Biochemist: The target is the HigA family addiction module antidote protein from an unclassified Gordonia, possibly just one domain of it. Its largely helical site mixes hydrophobic side chains with acidic ones. How does a nanobody cover the former without stranding the latter away from water?

The target reads: MHQAIHPGEILAEEFMSDLGLSPRQLAGQLGVPVGDVREIIEGRRAISLTMSQRLGKLFNQSETFWLTLQTDHDKEVSARGAGGNVETR

The starting nanobody reads: QVQLQESGGGLVQSGGSLRLSCAASRNILYFHSLGWYRQAPGNQRELVASISMRGNIKYVDSVKGRFTISRDIAENTVYLQMNSLNPEDTAVYYCKGEIRHKGEKTDYWGKGTQVTVSS

Backbone model:
């Protein structure tokens, strides 16, 4: 069954892997705990507006690039009727 | 279930312009790359222009300076502005998207739109 693509997968595969960044290195550059980065990459933490702004600045993308991906992911999960374990409270 | 639908092809005189559109059924930010290929009769399909997820743009040499690829995220569409067209640009133009997911690469193709440039 097809799963929605979590923005954390895009972060890990399209950005971090391409640029040779480990979760620890990325967390250091973002100024956040490494656990937050690991949870995002593993699909357990949503990308917040604040995180989207930090990622956008670091990767020279818009402030809302990552938030747009997260919003689209959340809509796709809801449309499929699957309860996601990746929602943040 | 990604679908790509081209539009904007047609008949134009040499020196003219056309703008091609490719509407995607999925948010275009998900594509590792998205772009345009063309195939003239008797030839292999060739890259014309592409834009990557991170915004890097490539053109084949023969269209550089004449064609411009762009995308509109809000409209979920990628465009190819074709200026200074000549008969050698006559071809079927295809939209192509590549999505990478869990280590797998999947290519999606539109059905194509005919561009004919008369002398």
């Amino acid at each position: 069954m097809h799963q929605a693509i979590h923005p954390g997968e895009i972060l890990a595969e399209e950005f971090m892997s391409d640029l040779g960044l480990s979760p620890r290195q990325l967390a250091g550059q973002l100024g956040v705990p490494v656990g937050d980065v690991r949870e995002i990459i593993e699909g357990r933490r949503a990308i917040s507006l604040t995180m989207s702004q930090r990622l956008g600045k670091l990767f020279n993308q818009s402030e809302t690039f990552w938030l747009t991906l997260q919003t689209d992911h959340d809509k796709e999960v809801s449309a499929r009727g699957a309860g996601g374990n990746v929602e943040t409270r | 279930q990604v679908q790509l639908q081209e539009s904007g092809g047609g008949l134009v005189q040499s020196g003219g312009s056309l703008r091609l559109s490719c509407a995607a059924s999925r948010n275009i930010l998900y594509f590792h790359s998205l772009g345009w290929y063309r195939q003239a009769p008797g030839n292999q399909r060739e890259l014309v222009a592409s834009i990557s997820m991170r915004g890097n743009i490539k053109y084949v040499d023969s269209v550089k300076g004449r064609f411009t690829i762009s995308r509109d995220i809000a409209e979920n569409t990628v465009y190819l502005q074709m200026n200074s067209l000549n008969p050698e640009d006559t071809a079927v133009y295809y939209c192509k998207g590549e999505i990478r997911h869990k280590g797998e690469k999947t290519d999606y193709w539109g059905k194509g739109t005919q561009v004919t440039v008369s002398s």

Structural biologist: All structures and effects here are inferred from computer models, not measured. Numbering runs sequentially along each chain, not by an antibody scheme. Every mutation is in the binder, and each variant is compared with the baseline, the best design so far.

Biochemist: What happens with R26N+L29F+Y30H+G103S?

Structural biologist: In CDR1, Arg26 pairs with target Glu76, and Leu29 rests on target Phe65, Thr68 and Leu69. Tyr30 touches target Ile5, Ile10, Leu69 and Asp72, hydrogen bonding to Asp72 and the Leu69 and His73 backbone. Gly103 has no steady partner. The variant is predicted to bind worse. The salt bridge disappears, Phe29 misses Thr68 and His30 keeps only Leu69. Binder Asn27 gains contact with Asp72, but the losses probably outweigh it.

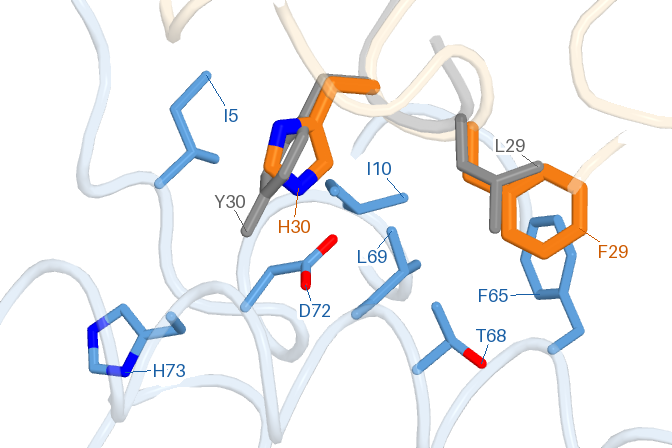
Y30H and L29F near target Ile5, Phe65, Leu69 and Asp72, with old side chains gray, new ones orange and target residues blue. Only one of the repeated predictions is pictured each time, with dashes for its possible hydrogen bonds; the text counts only contacts that most of the models share.

Biochemist: And R54I, in CDR2?

Structural biologist: Arg54 lies against target Phe15 and forms a salt bridge with Asp18. The mutation is predicted to diminish binding. Isoleucine keeps Phe15, but its short, uncharged side chain offers Asp18 nothing, which may be the cost.

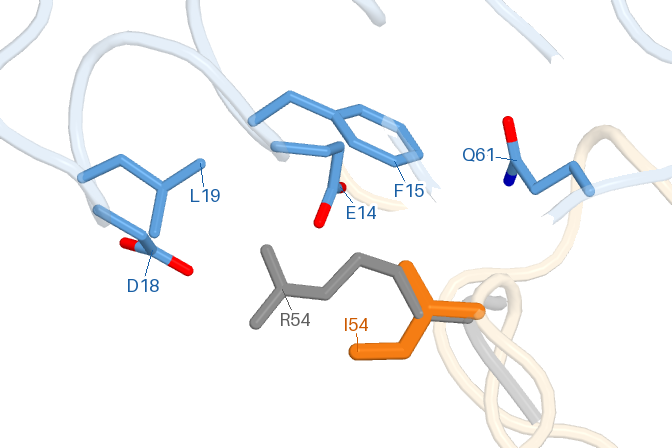
R54I beside target Phe15 and Asp18.

Biochemist: What about K102N, in CDR3?

Structural biologist: Lys102 hydrogen bonds to target Gln3 and, through a backbone bond, to Glu9. Predicted binding is about the same, so the baseline stays. Asparagine loses Gln3 but preserves the backbone bond, suggesting the lysine side chain adds little.

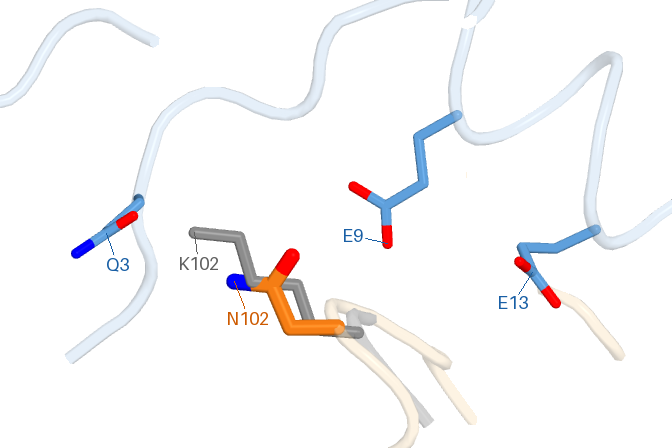
K102N near target Gln3 and Glu9.

Biochemist: How does M53V+R54M+N56R+K102R fare?

Structural biologist: Met53 touches target Ile10 and Glu14, Asn56 has no steady partner, and Arg54 and Lys102 sit as described. This variant is predicted to bind better and becomes the baseline. Val53 meets Glu14 and Phe15. Met54 spreads over target Phe15, Asp18 and Leu19, with a backbone hydrogen bond to Gln61, while Arg56 takes over the Asp18 salt bridge. Arg102 retains the Glu9 bond. Dividing packing and charge pairing between positions 54 and 56 may help, though no mutation can be credited alone.

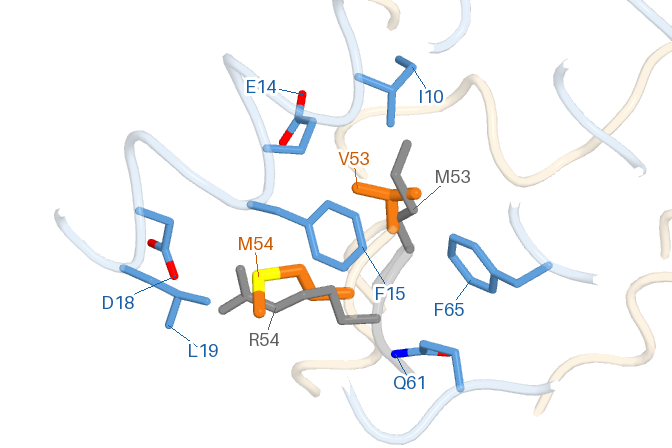
R54M and M53V among target Glu14, Phe15, Asp18, Leu19 and Gln61.

Biochemist: What does Y30F do?

Structural biologist: Tyr30 now contacts target Ile5, Ile10 and Leu69, hydrogen bonding to the Ile5 and Leu69 backbone. Predicted binding hardly changes, and tyrosine stays. Phenylalanine gives up those bonds but keeps the packing and adds Asp72. That target residue also gains a salt bridge from binder Arg26 and loses a hydrogen bond from Asn27, so the changes may cancel.

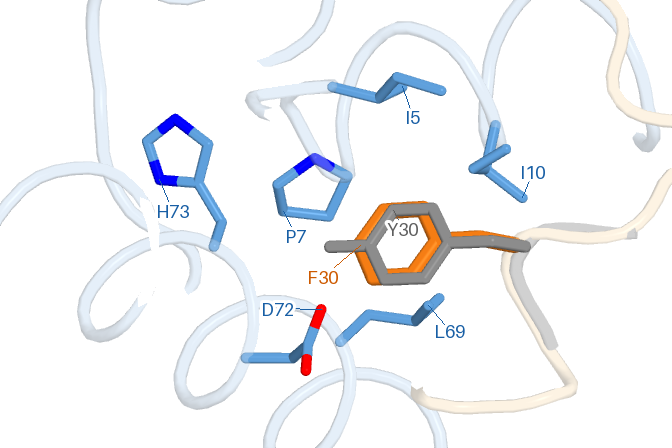
Y30F near target Ile5, Ile10, Leu69 and Asp72.

Biochemist: And M54I?

Structural biologist: Met54 spans target Phe15, Asp18 and Leu19 and bonds to Gln61. Isoleucine is predicted to bind far worse. It touches only Phe15, which binder Val53 no longer reaches. Both side chains are hydrophobic, so shape probably matters: isoleucine branches near the backbone and lacks methionine's flexible reach.

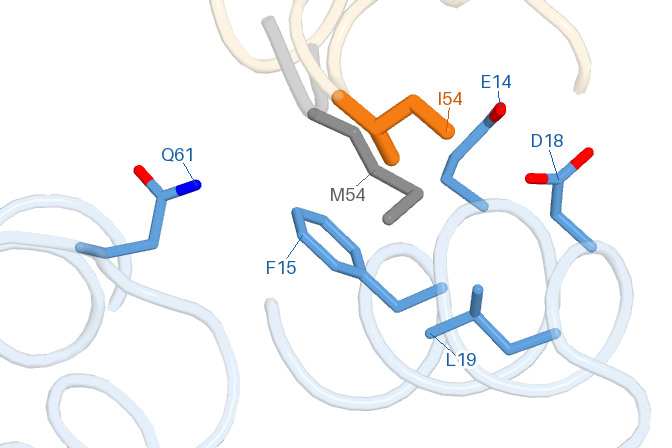
M54I with target Phe15, Asp18, Leu19 and Gln61.

Biochemist: What comes of L29F+Y30F+R102S+Y108L?

Structural biologist: Leu29 sits on target Phe65 and Leu69, Tyr30 on Ile5, Ile10 and Leu69. Arg102 has its backbone bond to Glu9, and Tyr108 no lasting contact. The combination is predicted to diminish binding sharply. No reliable binding geometry emerges, so contacts cannot explain it. Y30F alone is neutral in this baseline, which points toward the other mutations or their interplay.

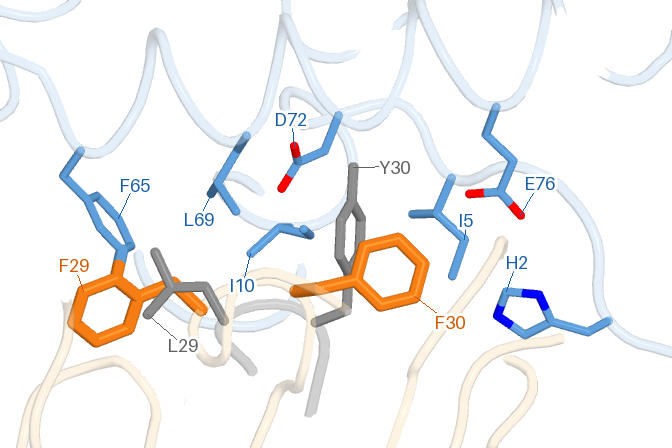
Y30F and L29F near target Ile5, Ile10, Phe65 and Leu69.

Biochemist: And N27V+L29Y+Y30E+Y108W?

Structural biologist: Asn27 touches and hydrogen bonds to target Asp72; the other three sit as just described. This one is predicted to bind far worse, with no trustworthy placement on the target. A glutamate among hydrophobic residues and a bulkier residue 29 are plausible liabilities, but neither is isolated here.

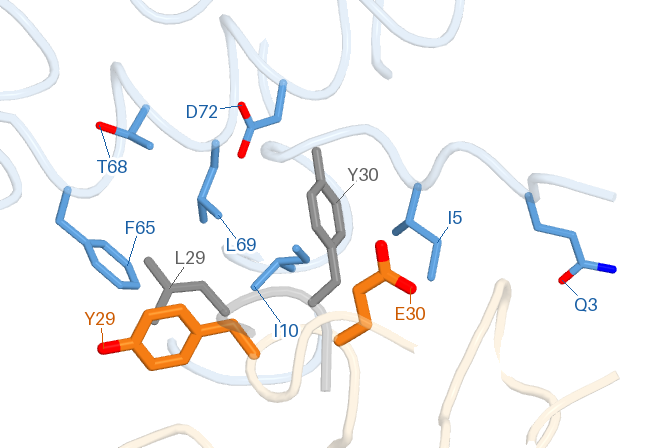
Y30E and L29Y near target Ile5, Phe65, Leu69 and Asp72.

Biochemist: What about Y30T?

Structural biologist: It removes the ring lying on target Ile5, Ile10 and Leu69, along with tyrosine's hydrogen bonds. The prediction is essentially level, leaving the baseline in place. Threonine only grazes those residues, so a large ring is apparently dispensable in this setting. The contacts don't explain why so little is lost.

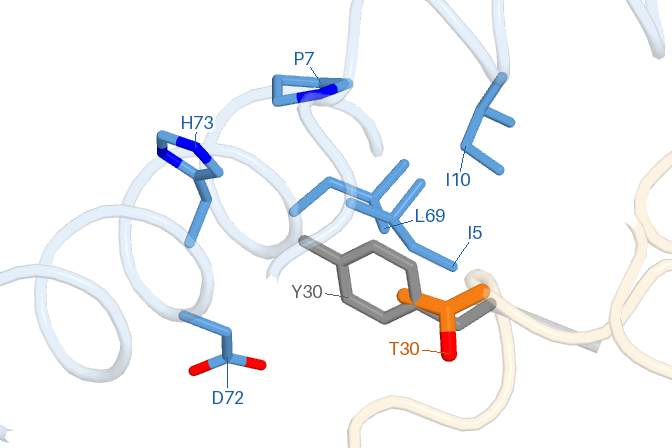
Y30T beside target Ile5, Ile10 and Leu69.

Biochemist: How about N27D+R56Q+R100S+Y108S?

Structural biologist: Asn27 bonds to target Asp72, Arg56 pairs with Asp18, Arg100 brushes Ile5 and Glu9, and Tyr108 has no steady partner. Together the mutations are predicted to diminish binding greatly, and the complex is too uncertain to read. Removing two positive charges and adding a negative one probably suits this acidic surface poorly.

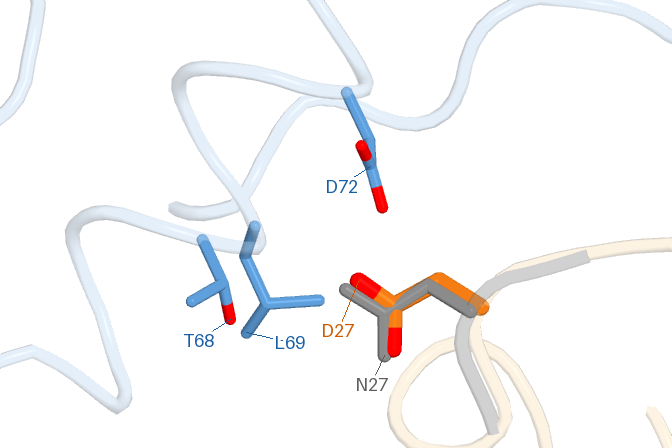
N27D, laid onto the earlier design's pose, near target Thr68, Leu69 and Asp72.

Biochemist: And I99L?

Structural biologist: Ile99, in CDR3, lies just within reach of target Ile5. Binding is predicted to stay about the same, so isoleucine remains. Leucine settles against Ile5 and binder Tyr30 gains contact with Asp72, but added contact need not mean added benefit.

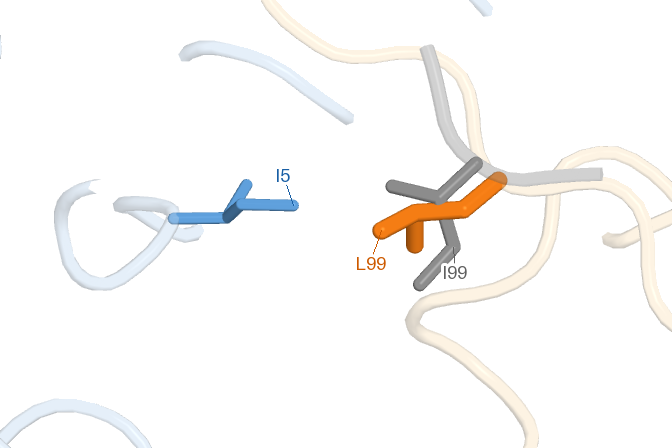
I99L next to target Ile5.

Biochemist: What does N27T do?

Structural biologist: Asn27 both touches target Asp72 and hydrogen bonds to it. Threonine is predicted to boost binding and enters the baseline. It keeps the contact without the hydrogen bond. Binder Arg26 gains a salt bridge to Asp72 and Leu29 regains target Thr68, while Tyr30 loses Ile10 and its Leu69 bond. The benefit may come from CDR1 resettling to give Asp72 a charged partner.

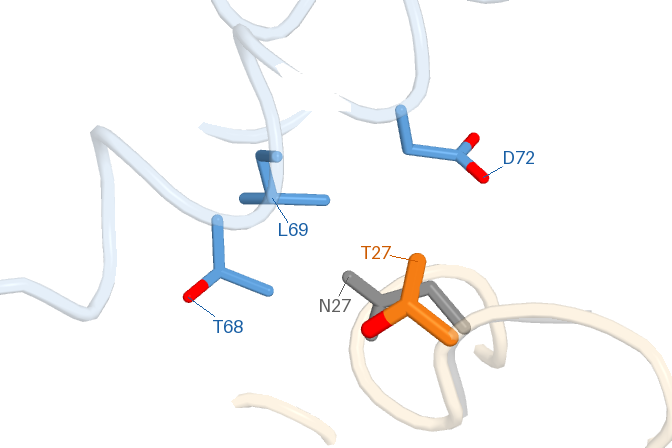
N27T near target Thr68, Leu69 and Asp72.

Biochemist: And T27S+R56Q+R100G+Y108I?

Structural biologist: Thr27 rests on target Asp72, Arg56 pairs with Asp18, Arg100 skims Ile5 and Glu9, and Tyr108 holds nothing steadily. The variant is predicted to bind much worse, and no dependable arrangement appears. Lost positive charge is again a suspect, but both variants that remove these arginines also change positions 27 and 108.

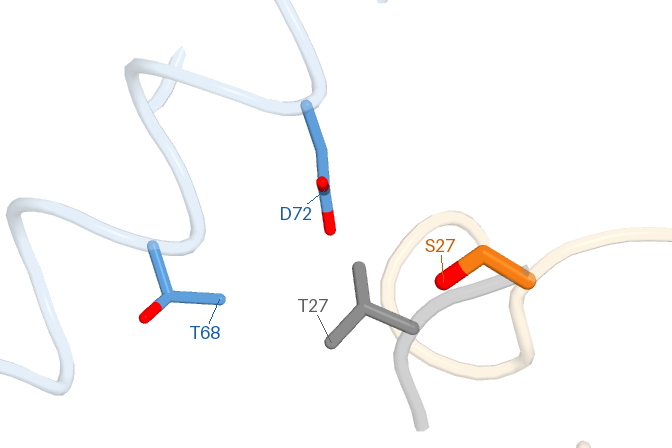
T27S beside target Thr68 and Asp72.

Biochemist: What happens with M54F?

Structural biologist: Met54 here covers target Glu14, Phe15, Asp18 and Leu19 and bonds to Gln61. Phenylalanine is predicted to bind worse. It retains Phe15, Leu19 and the backbone bond but misses Glu14 and Asp18. A rigid ring probably follows this surface less closely than a flexible chain.

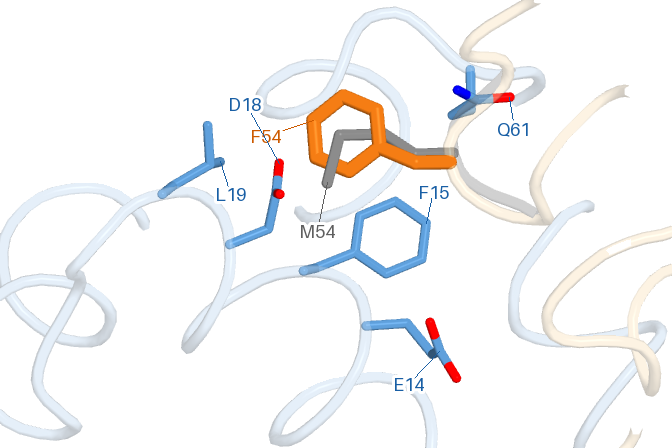
M54F among target Glu14, Phe15, Asp18, Leu19 and Gln61.

Biochemist: And L29W?

Structural biologist: Leu29 nestles against target Phe65, Thr68 and Leu69. This mutation is predicted to diminish binding severely. Without a credible modelled complex the reason is uncertain, but tryptophan may be too bulky. That would fit the setbacks in the combinations carrying phenylalanine or tyrosine here.

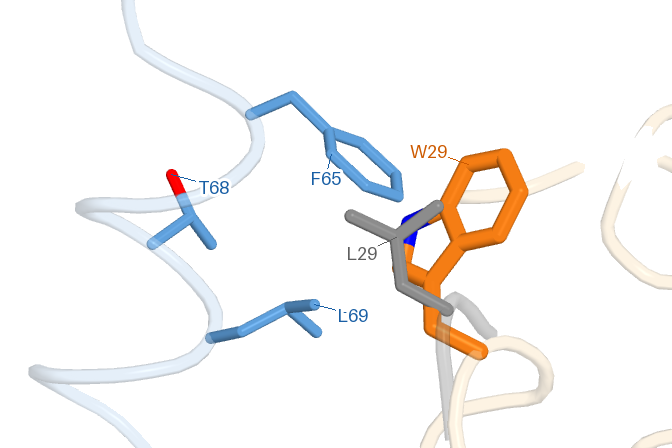
L29W with target Phe65, Thr68 and Leu69.

Biochemist: What about Y30F in the current baseline?

Structural biologist: With Thr27 present, Tyr30 touches only target Ile5 and makes no hydrogen bonds. This time phenylalanine is predicted to bind better, and it is carried forward. It keeps Ile5 and adds contact with target Asp72. Earlier, removing the hydroxyl sacrificed hydrogen bonds; now it seems to cost nothing. The same mutation can fare differently once a neighbour changes.

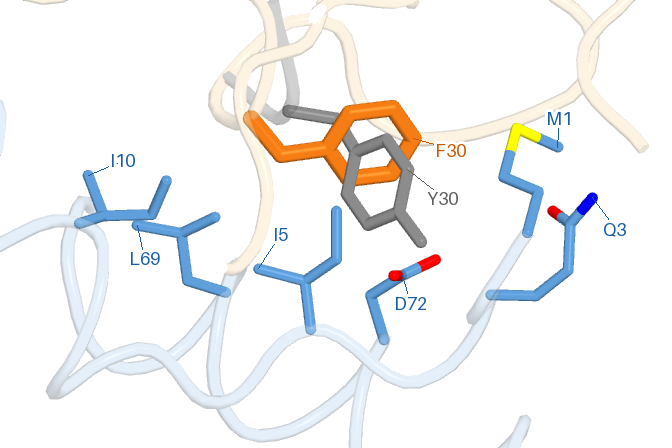
Y30F near target Ile5, Ile10, Leu69 and Asp72.

Biochemist: And F30E?

Structural biologist: Phe30 lies against target Ile5 and Asp72. The variant is predicted to bind far worse. Glutamate still touches Ile5 and hydrogen bonds to its backbone, and binder Arg26 gains a bond to target His2. However, Arg26 loses its Asp72 salt bridge and Val53 loses target Phe15. Since threonine is tolerated here in an earlier baseline, negative charge near Asp72 is a likelier cause than loss of the ring.

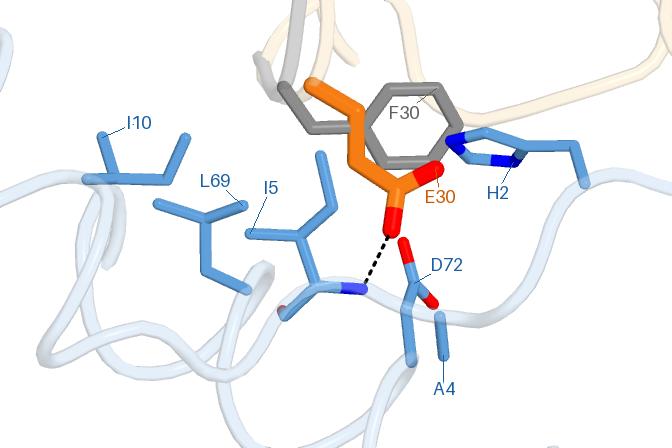
F30E near target His2, Ile5 and Asp72.

Biochemist: What does H101M do?

Structural biologist: His101 contacts target Ile5 and Glu9 and hydrogen bonds to Glu9. Methionine is predicted to diminish binding markedly. It extends the packing to target Ile10, but both the histidine's bond and binder Arg102's backbone bond to Glu9 vanish. Extra hydrophobic contact apparently cannot pay for depriving that carboxylate of partners.

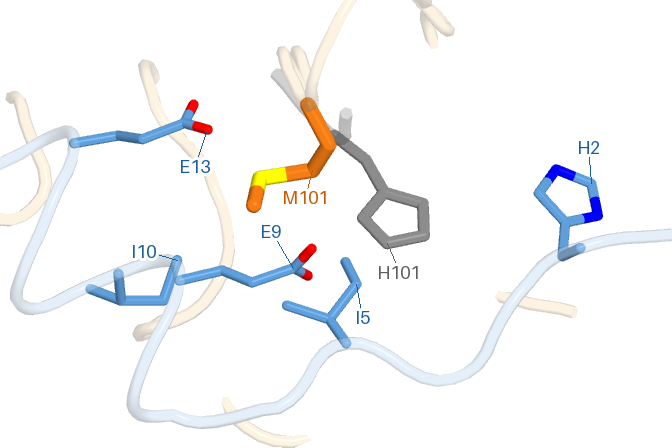
H101M beside target Ile5, Glu9 and Ile10.

Biochemist: Which design comes out best overall?

Structural biologist: The one carrying N27T+Y30F+M53V+R54M+N56R+K102R. It is predicted to bind far better than the start, with a confidently modelled interface.

Its sequence is: QVQLQESGGGLVQSGGSLRLSCAASRTILFFHSLGWYRQAPGNQRELVASISVMGRIKYVDSVKGRFTISRDIAENTVYLQMNSLNPEDTAVYYCKGEIRHRGEKTDYWGKGTQVTVSS

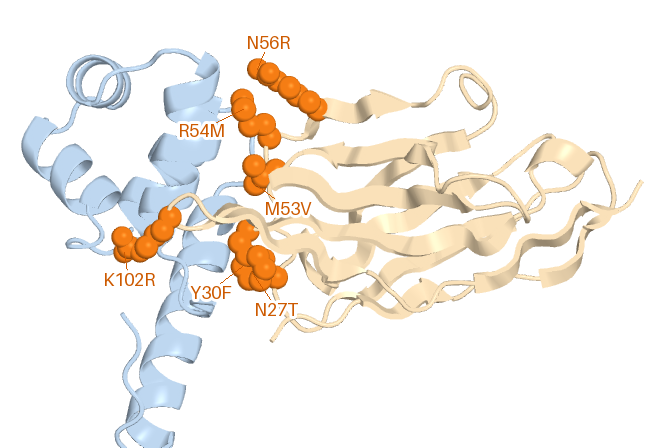
The whole final complex, with the target pale blue, the binder pale orange and side chains that differ from the start as orange spheres.

Biochemist: So what does this target want from a binder?

Structural biologist: The predictions favor well-fitted hydrophobic side chains flanked by partners for the target's acids. In CDR1, that means modestly sized Leu29 on target Phe65, Thr68 and Leu69, uncharged Phe30 on Ile5, and small Thr27 against Asp72, with Arg26 pairing with Asp72 and Glu76. Binder His32 hydrogen bonds to target Glu14, though it is never varied.

In CDR2, they favor flexible Met54 across target Phe15, Asp18 and Leu19, alongside Val53 and a positive Arg56 for Asp18, although those two are never tested alone. In CDR3, position 101 appears to need a hydrogen-bond donor such as histidine for target Glu9, while position 102 seems to work mainly through its backbone.

They argue against large aromatics at 29, negative charge at 30, isoleucine or phenylalanine at 54, and trading the Glu9 hydrogen bonds for hydrophobic contact. More tentatively, they argue against stripping arginines from a binder that faces so many carboxylates.